Q: How can a small protein grip a site where a helix lies beside a strand, mixing greasy side chains, charged lysines and backbone groups that need hydrogen bonds? The target is Ragulator complex protein LAMTOR3, and the binder is a 67-residue minibinder.

Target: MFECKSIPLLLCSILLLSSIFQHCHLYTALFQDAKKYLENILNGDHGVEGIAIHDKDGCCIVKVSTPACPESAMGVKYLSAFSVLSDQAAKMNMEKNKKIFHMYSKHQVVQFRLDPVILTVVAAASANTGYLSSLDVTLEPLLQRLQPLVRPH

Starting binder: GLRELPIDSGASQEAVANQIKALIALNGPYDIEARLFEDEDGNKYLQFHLVDVETGEESYVILVFPN

A: It has to match both shape and chemistry. The starting design sets its first helix against the target's helix and pairs its third strand with the target's strand. All structures and binding effects here are computed, not measured.

Q: In the first trial, what does L23E/V64R do to the strength of the complex?

A: Nothing notable is predicted, so the starting design remains the current lead. Binder Glu23 keeps leucine's contact with target Val84 but loses Leu85. Binder Arg64 still pairs with the backbone of target Lys99, despite their like charges, but loses the hydrogen bond to Lys98.

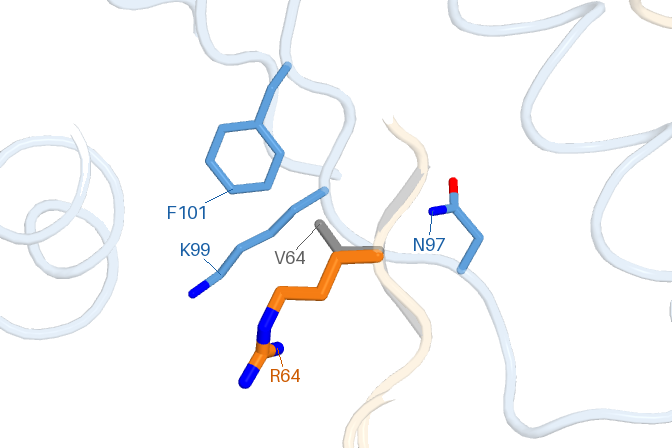
V64R beside target Asn97, Lys99 and Phe101, with the old side chain gray, the new one orange and target residues blue. Here and below, any dashes link polar atoms that lie close in one sampled model; the discussion ignores those that don't recur across predictions.

Q: In which direction does L46F push binding?

A: Sharply downward in the prediction, so it is dropped. Leu46, on the binder's second strand, rests against target Met92. Phenylalanine finds no steady contact, and binder Val16, Ile20 and Leu36 also lose contacts, suggesting that the ring disturbs the surrounding fit.

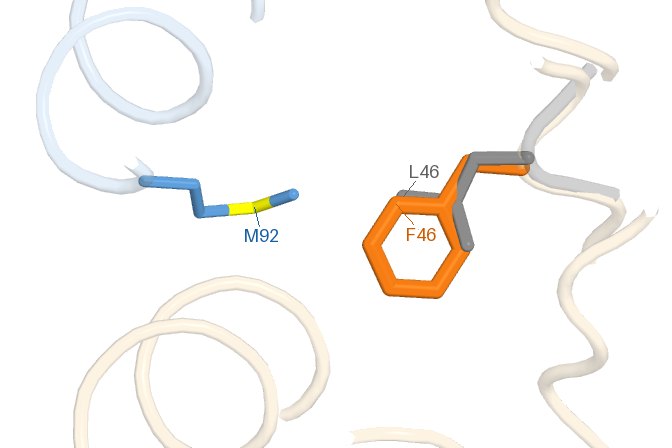
L46F beside target Met92.

Q: What is the expected affinity change for I62F?

A: A large decrease, so Ile62 stays. This third-strand binder residue keeps its backbone bond and packing with target Phe101 and now reaches Met103, while binder Leu36 loses target Met94. An added contact need not mean a better fit.

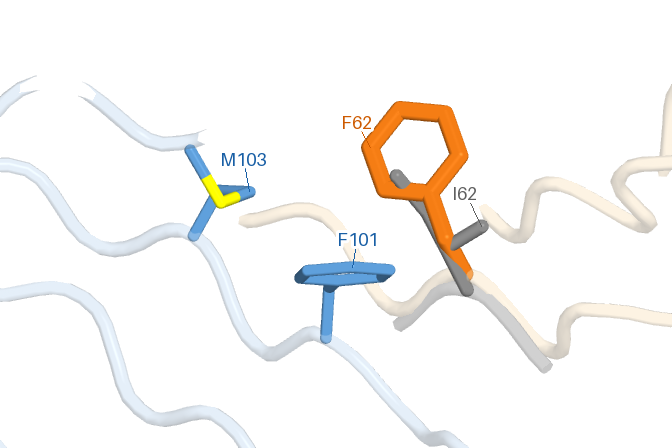
I62F beside target Phe101 and Met103.

Q: Briefly, what is the expected effect of V16I/V61G?

A: It is expected to diminish binding greatly, and is discarded. In the current lead, binder Val16 nestles against target Gln88, Lys91 and Met92, while binder Val61 grazes Leu85 and the target strand. The variant cannot be placed reliably, so its contacts are unknown, and neither replacement can be blamed alone.

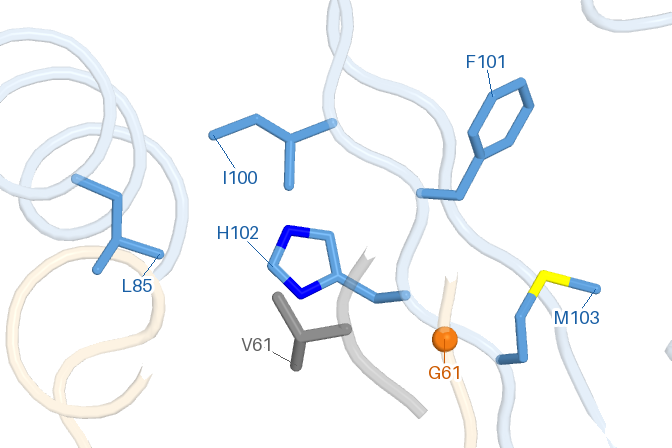
V61G, with the variant overlaid on the earlier pose, near target Leu85, Ile100, Phe101, His102 and Met103.

Q: Does V61M improve on the current lead?

A: No, predicted binding declines, so Val61 stays. Methionine presses on target Leu85, Ile100 and His102, which valine only brushes. However, binder Glu57 loses its hydrogen bond to target Ser105, and binder Ile20 and Leu36 lose contacts. The longer side chain may shift the partners.

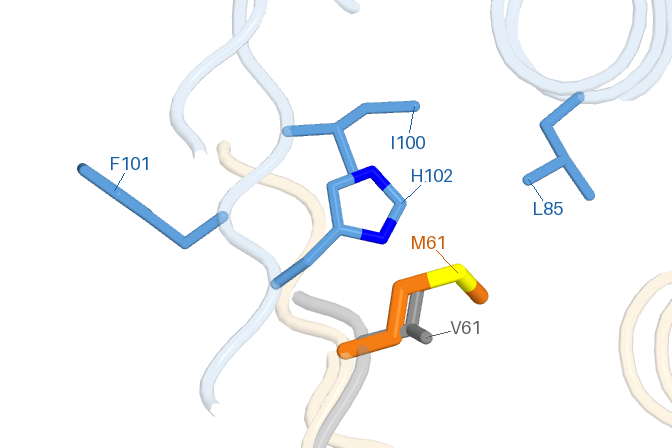
V61M beside target Leu85, Ile100, Phe101 and His102.

Q: What does I62H do to the strength of the complex?

A: It weakens the modelled complex greatly and is dropped. Histidine keeps isoleucine's backbone bond and packing with target Phe101, so the contacts offer no explanation. Together with I62F, it suggests that rings suit this position less than a strand-favoring, beta-branched side chain.

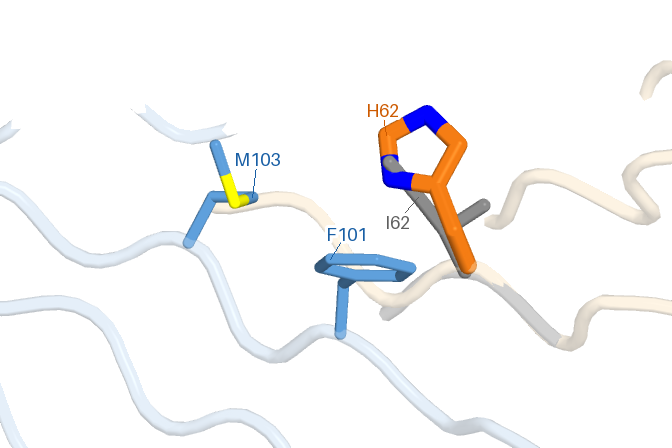
I62H beside target Phe101 and Met103.

Q: In which direction does Y60F push binding?

A: Predicted binding stays put, and Tyr60 is retained. Either binder ring lies against target Met103, with the backbone hydrogen bond intact, so the hydroxyl appears dispensable.

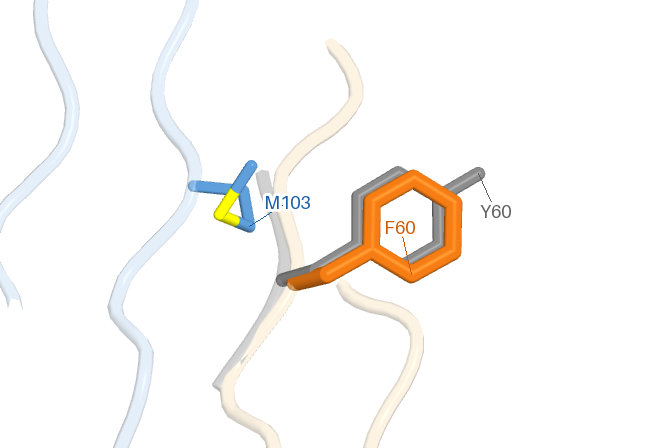
Y60F beside target Met103.

Q: What affinity change is expected for K44I/P66E?

A: A decrease, so neither is kept. Binder Ile44 touches target Met94 as lysine does. In the binder's tail, Glu66 trades proline's contact with target Lys98 for a salt bridge to Lys99. Binder Leu36 and Phe65 lose target Met94 and Met92, respectively, which may outweigh the new charge pair.

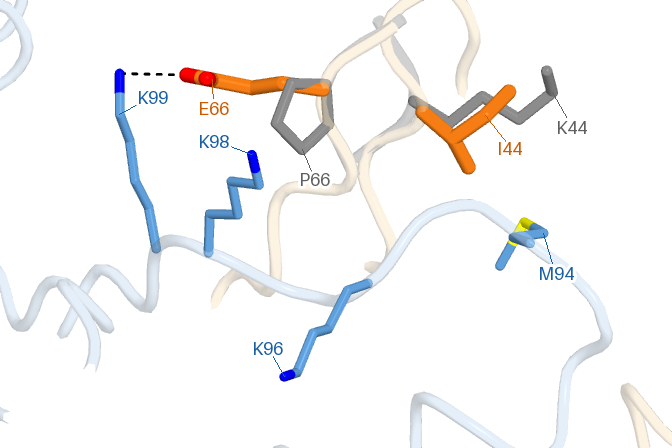
K44I/P66E beside target Met94, Lys96, Lys98 and Lys99.

Q: In short, what should Q19I do to binding?

A: It is expected to enhance binding greatly, and this variant becomes the current lead. On the binder helix, Gln19 only skims target Gln88 and Lys91, whereas isoleucine settles against Leu85, Gln88 and Ala89. Covering this largely nonpolar patch probably drives the gain. Neighboring contacts rearrange too: binder Ser12 and Ala15 take over from Gln13 against target Met92.

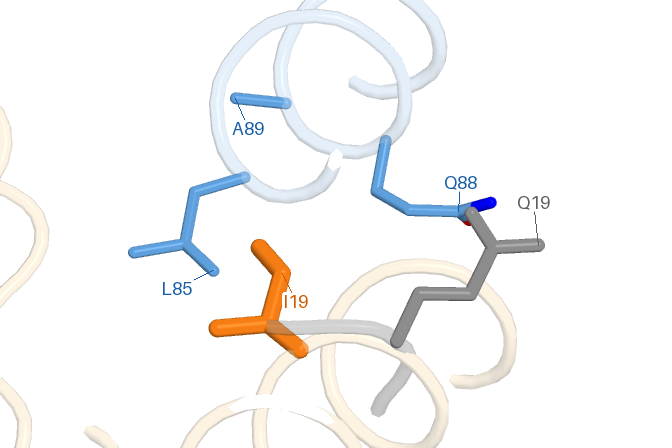
Q19I, with the old binder overlaid on the new pose, beside target Leu85, Gln88 and Ala89.

Q: Does L36K/P66A bind better than this new lead?

A: No, predicted binding is on a par, and neither is adopted. Lys36, on the binder's first strand, still meets target Met94, plausibly through its hydrocarbon stem. Binder Ala66 preserves proline's contact with target Lys98.

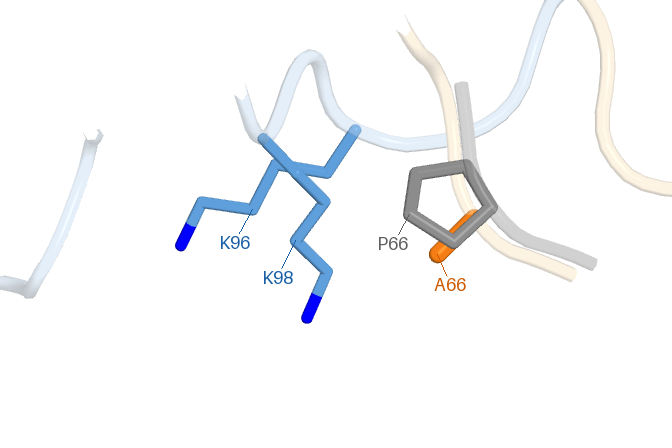
P66A beside target Lys96 and Lys98.

Q: What does L36H do to the strength of the complex?

A: Nothing notable in the prediction, so Leu36 stays. Histidine also touches target Met94, although binder Phe65 loses target Glu95. Binder position 36 seems to accept varied chemistry.

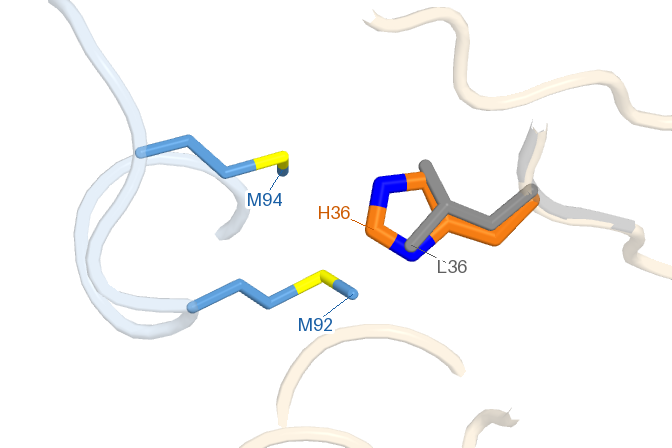
L36H beside target Met92 and Met94.

Q: Which way does I19N/K21E push binding?

A: Steeply downward, as modelled, so both are rejected. Binder Asn19 hydrogen-bonds to target Gln88 but gives up Leu85 and Ala89, and binder Ser12 and Ala15 leave target Met92. Binder position 21 has no steady contact either way. Losing isoleucine is the likelier cause, though this trial does not isolate it.

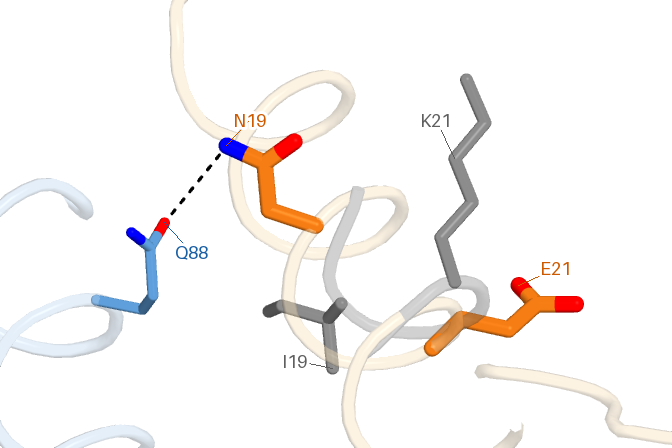
I19N/K21E, with the old binder overlaid on the new pose and target Gln88 drawn.

Q: What is the expected affinity change for L23T/L46F?

A: A large decrease, so the current lead stands. Binder position 23 only brushes target Leu85, before and after. Binder Phe46 touches target Met92 and adds Met94, but binder Ser12 and Val16 lose Met92, and Ile19 loses target Ala89. This echoes L46F alone, although threonine may contribute.

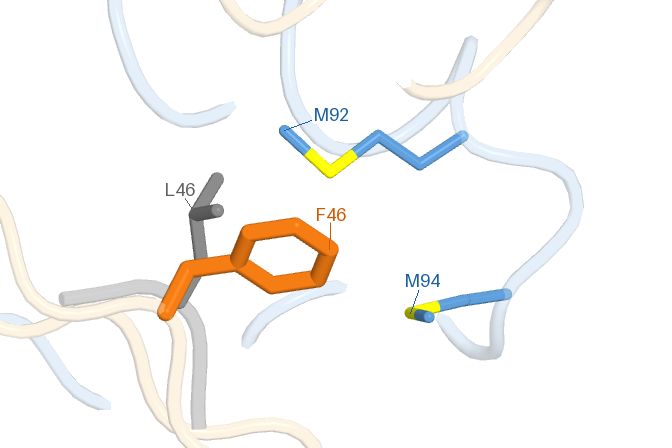
L46F beside target Met92 and Met94.

Q: Briefly, what effect is expected from Y30S/L63G?

A: Enhanced binding is expected, and both join Q19I in the current lead. Binder position 30 has no steady target contact in either form. Binder Gly63 gives up most of leucine's packing against target Leu85, Asn97 and Ile100, and some contacts elsewhere disappear. Meanwhile, target Lys91 gains packing from binder Ala11 and Ala15 and a salt bridge from Glu14. Removing bulk may let the helix settle differently, but neither replacement earns the credit alone.

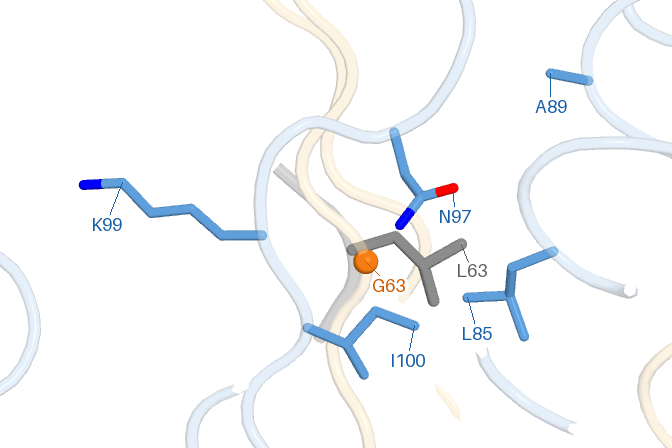
L63G beside target Leu85, Ala89, Asn97, Lys99 and Ile100.

Q: Does I19Q/A25R improve on that lead?

A: No, predicted binding falls sharply, and both are dropped. Binder Gln19 touches target Val84 instead of Leu85 and Gln88, and the salt bridge to Lys91 disappears. Binder Arg25 puts positive charge near target Lys77, which alanine scarcely reaches. Lost packing and repulsion could both matter.

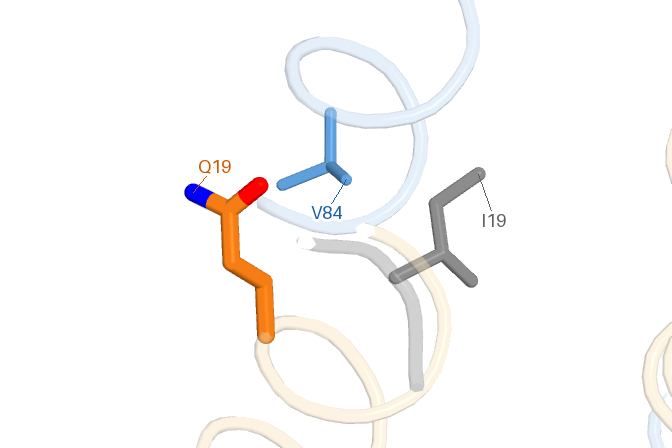
I19Q, with the old binder overlaid on the new pose, beside target Val84.

Q: What does I62V/V64W do to the strength of the complex?

A: Little is predicted to change, so neither is kept. Both binder positions hold their backbone bonds. Tryptophan lies against target Lys98 and Lys99 rather than Lys99 and Phe101. Binder Phe65 gains target Leu85, perhaps offsetting the helix's lost contacts with target Lys91.

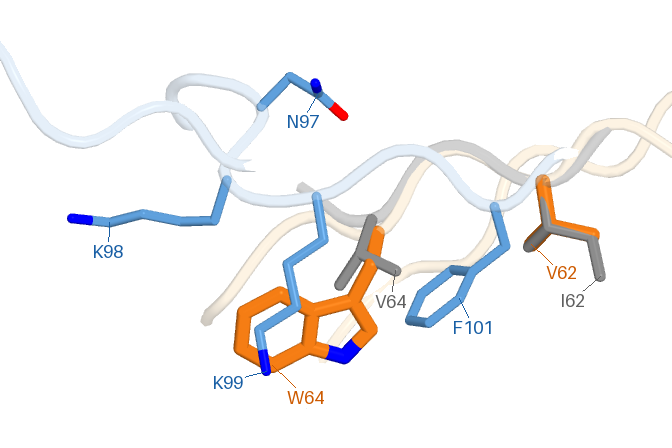
I62V/V64W beside target Asn97, Lys98, Lys99 and Phe101.

Q: In which direction does I62V alone push binding?

A: Nowhere much in the prediction, so Ile62 stays. Valine keeps the backbone bond to target Phe101. It is beta-branched like isoleucine, which may explain why it is tolerated where the rings tried earlier are not.

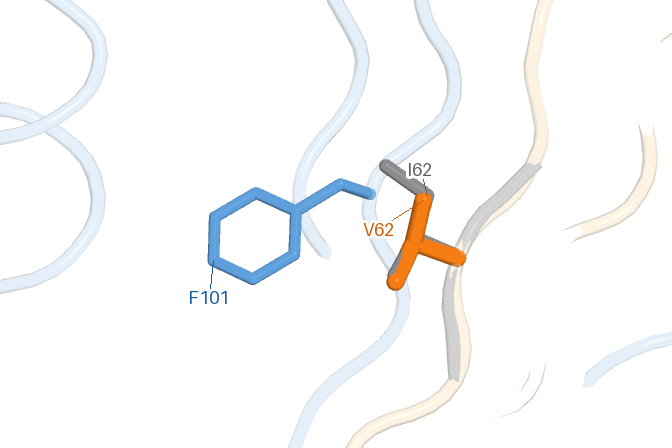
I62V beside target Phe101.

Q: Which design is best overall?

A: The one carrying Q19I/Y30S/L63G. It is predicted to bind far better than the starting design, with a confidently modelled interface.

Final binder: GLRELPIDSGASQEAVANIIKALIALNGPSDIEARLFEDEDGNKYLQFHLVDVETGEESYVIGVFPN

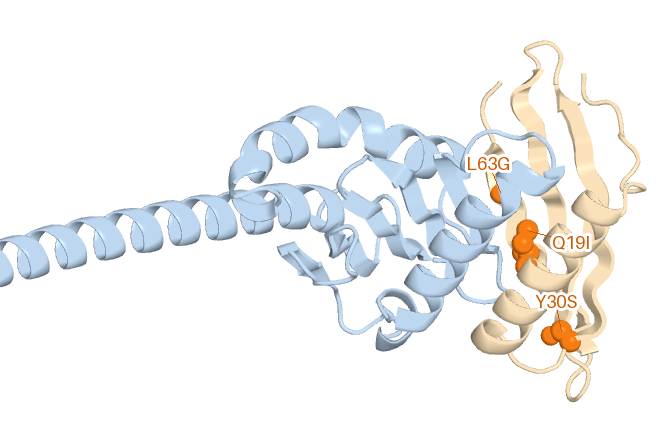
The final complex, with the target pale blue, the binder pale orange and the Q19I/Y30S/L63G replacements as orange spheres.

Q: What does this target want from a binder?

A: The predictions favor a hydrophobic side chain, here isoleucine, at binder position 19, against target Leu85 and Gln88. Around it, binder Ala15, Val16 and Leu46 cover target Met92, binder Phe65 meets target Ala89 and Met94, and binder Glu14 pairs with target Lys91.

They also favor backbone pairing from binder positions 60, 62 and 64 to target Met103, Phe101, Lys99 and Lys98, with isoleucine or valine at 62. Binder Ser30 and Gly63 are favored as a pair. Binder positions 36 and 64 appear tolerant, and 60 accepts tyrosine or phenylalanine.

In the binder, the predictions argue against polar amides at 19, phenylalanine at 46, rings at 62 and methionine at 61. A new contact or salt bridge is no assurance of better predicted binding, especially when existing packing is lost.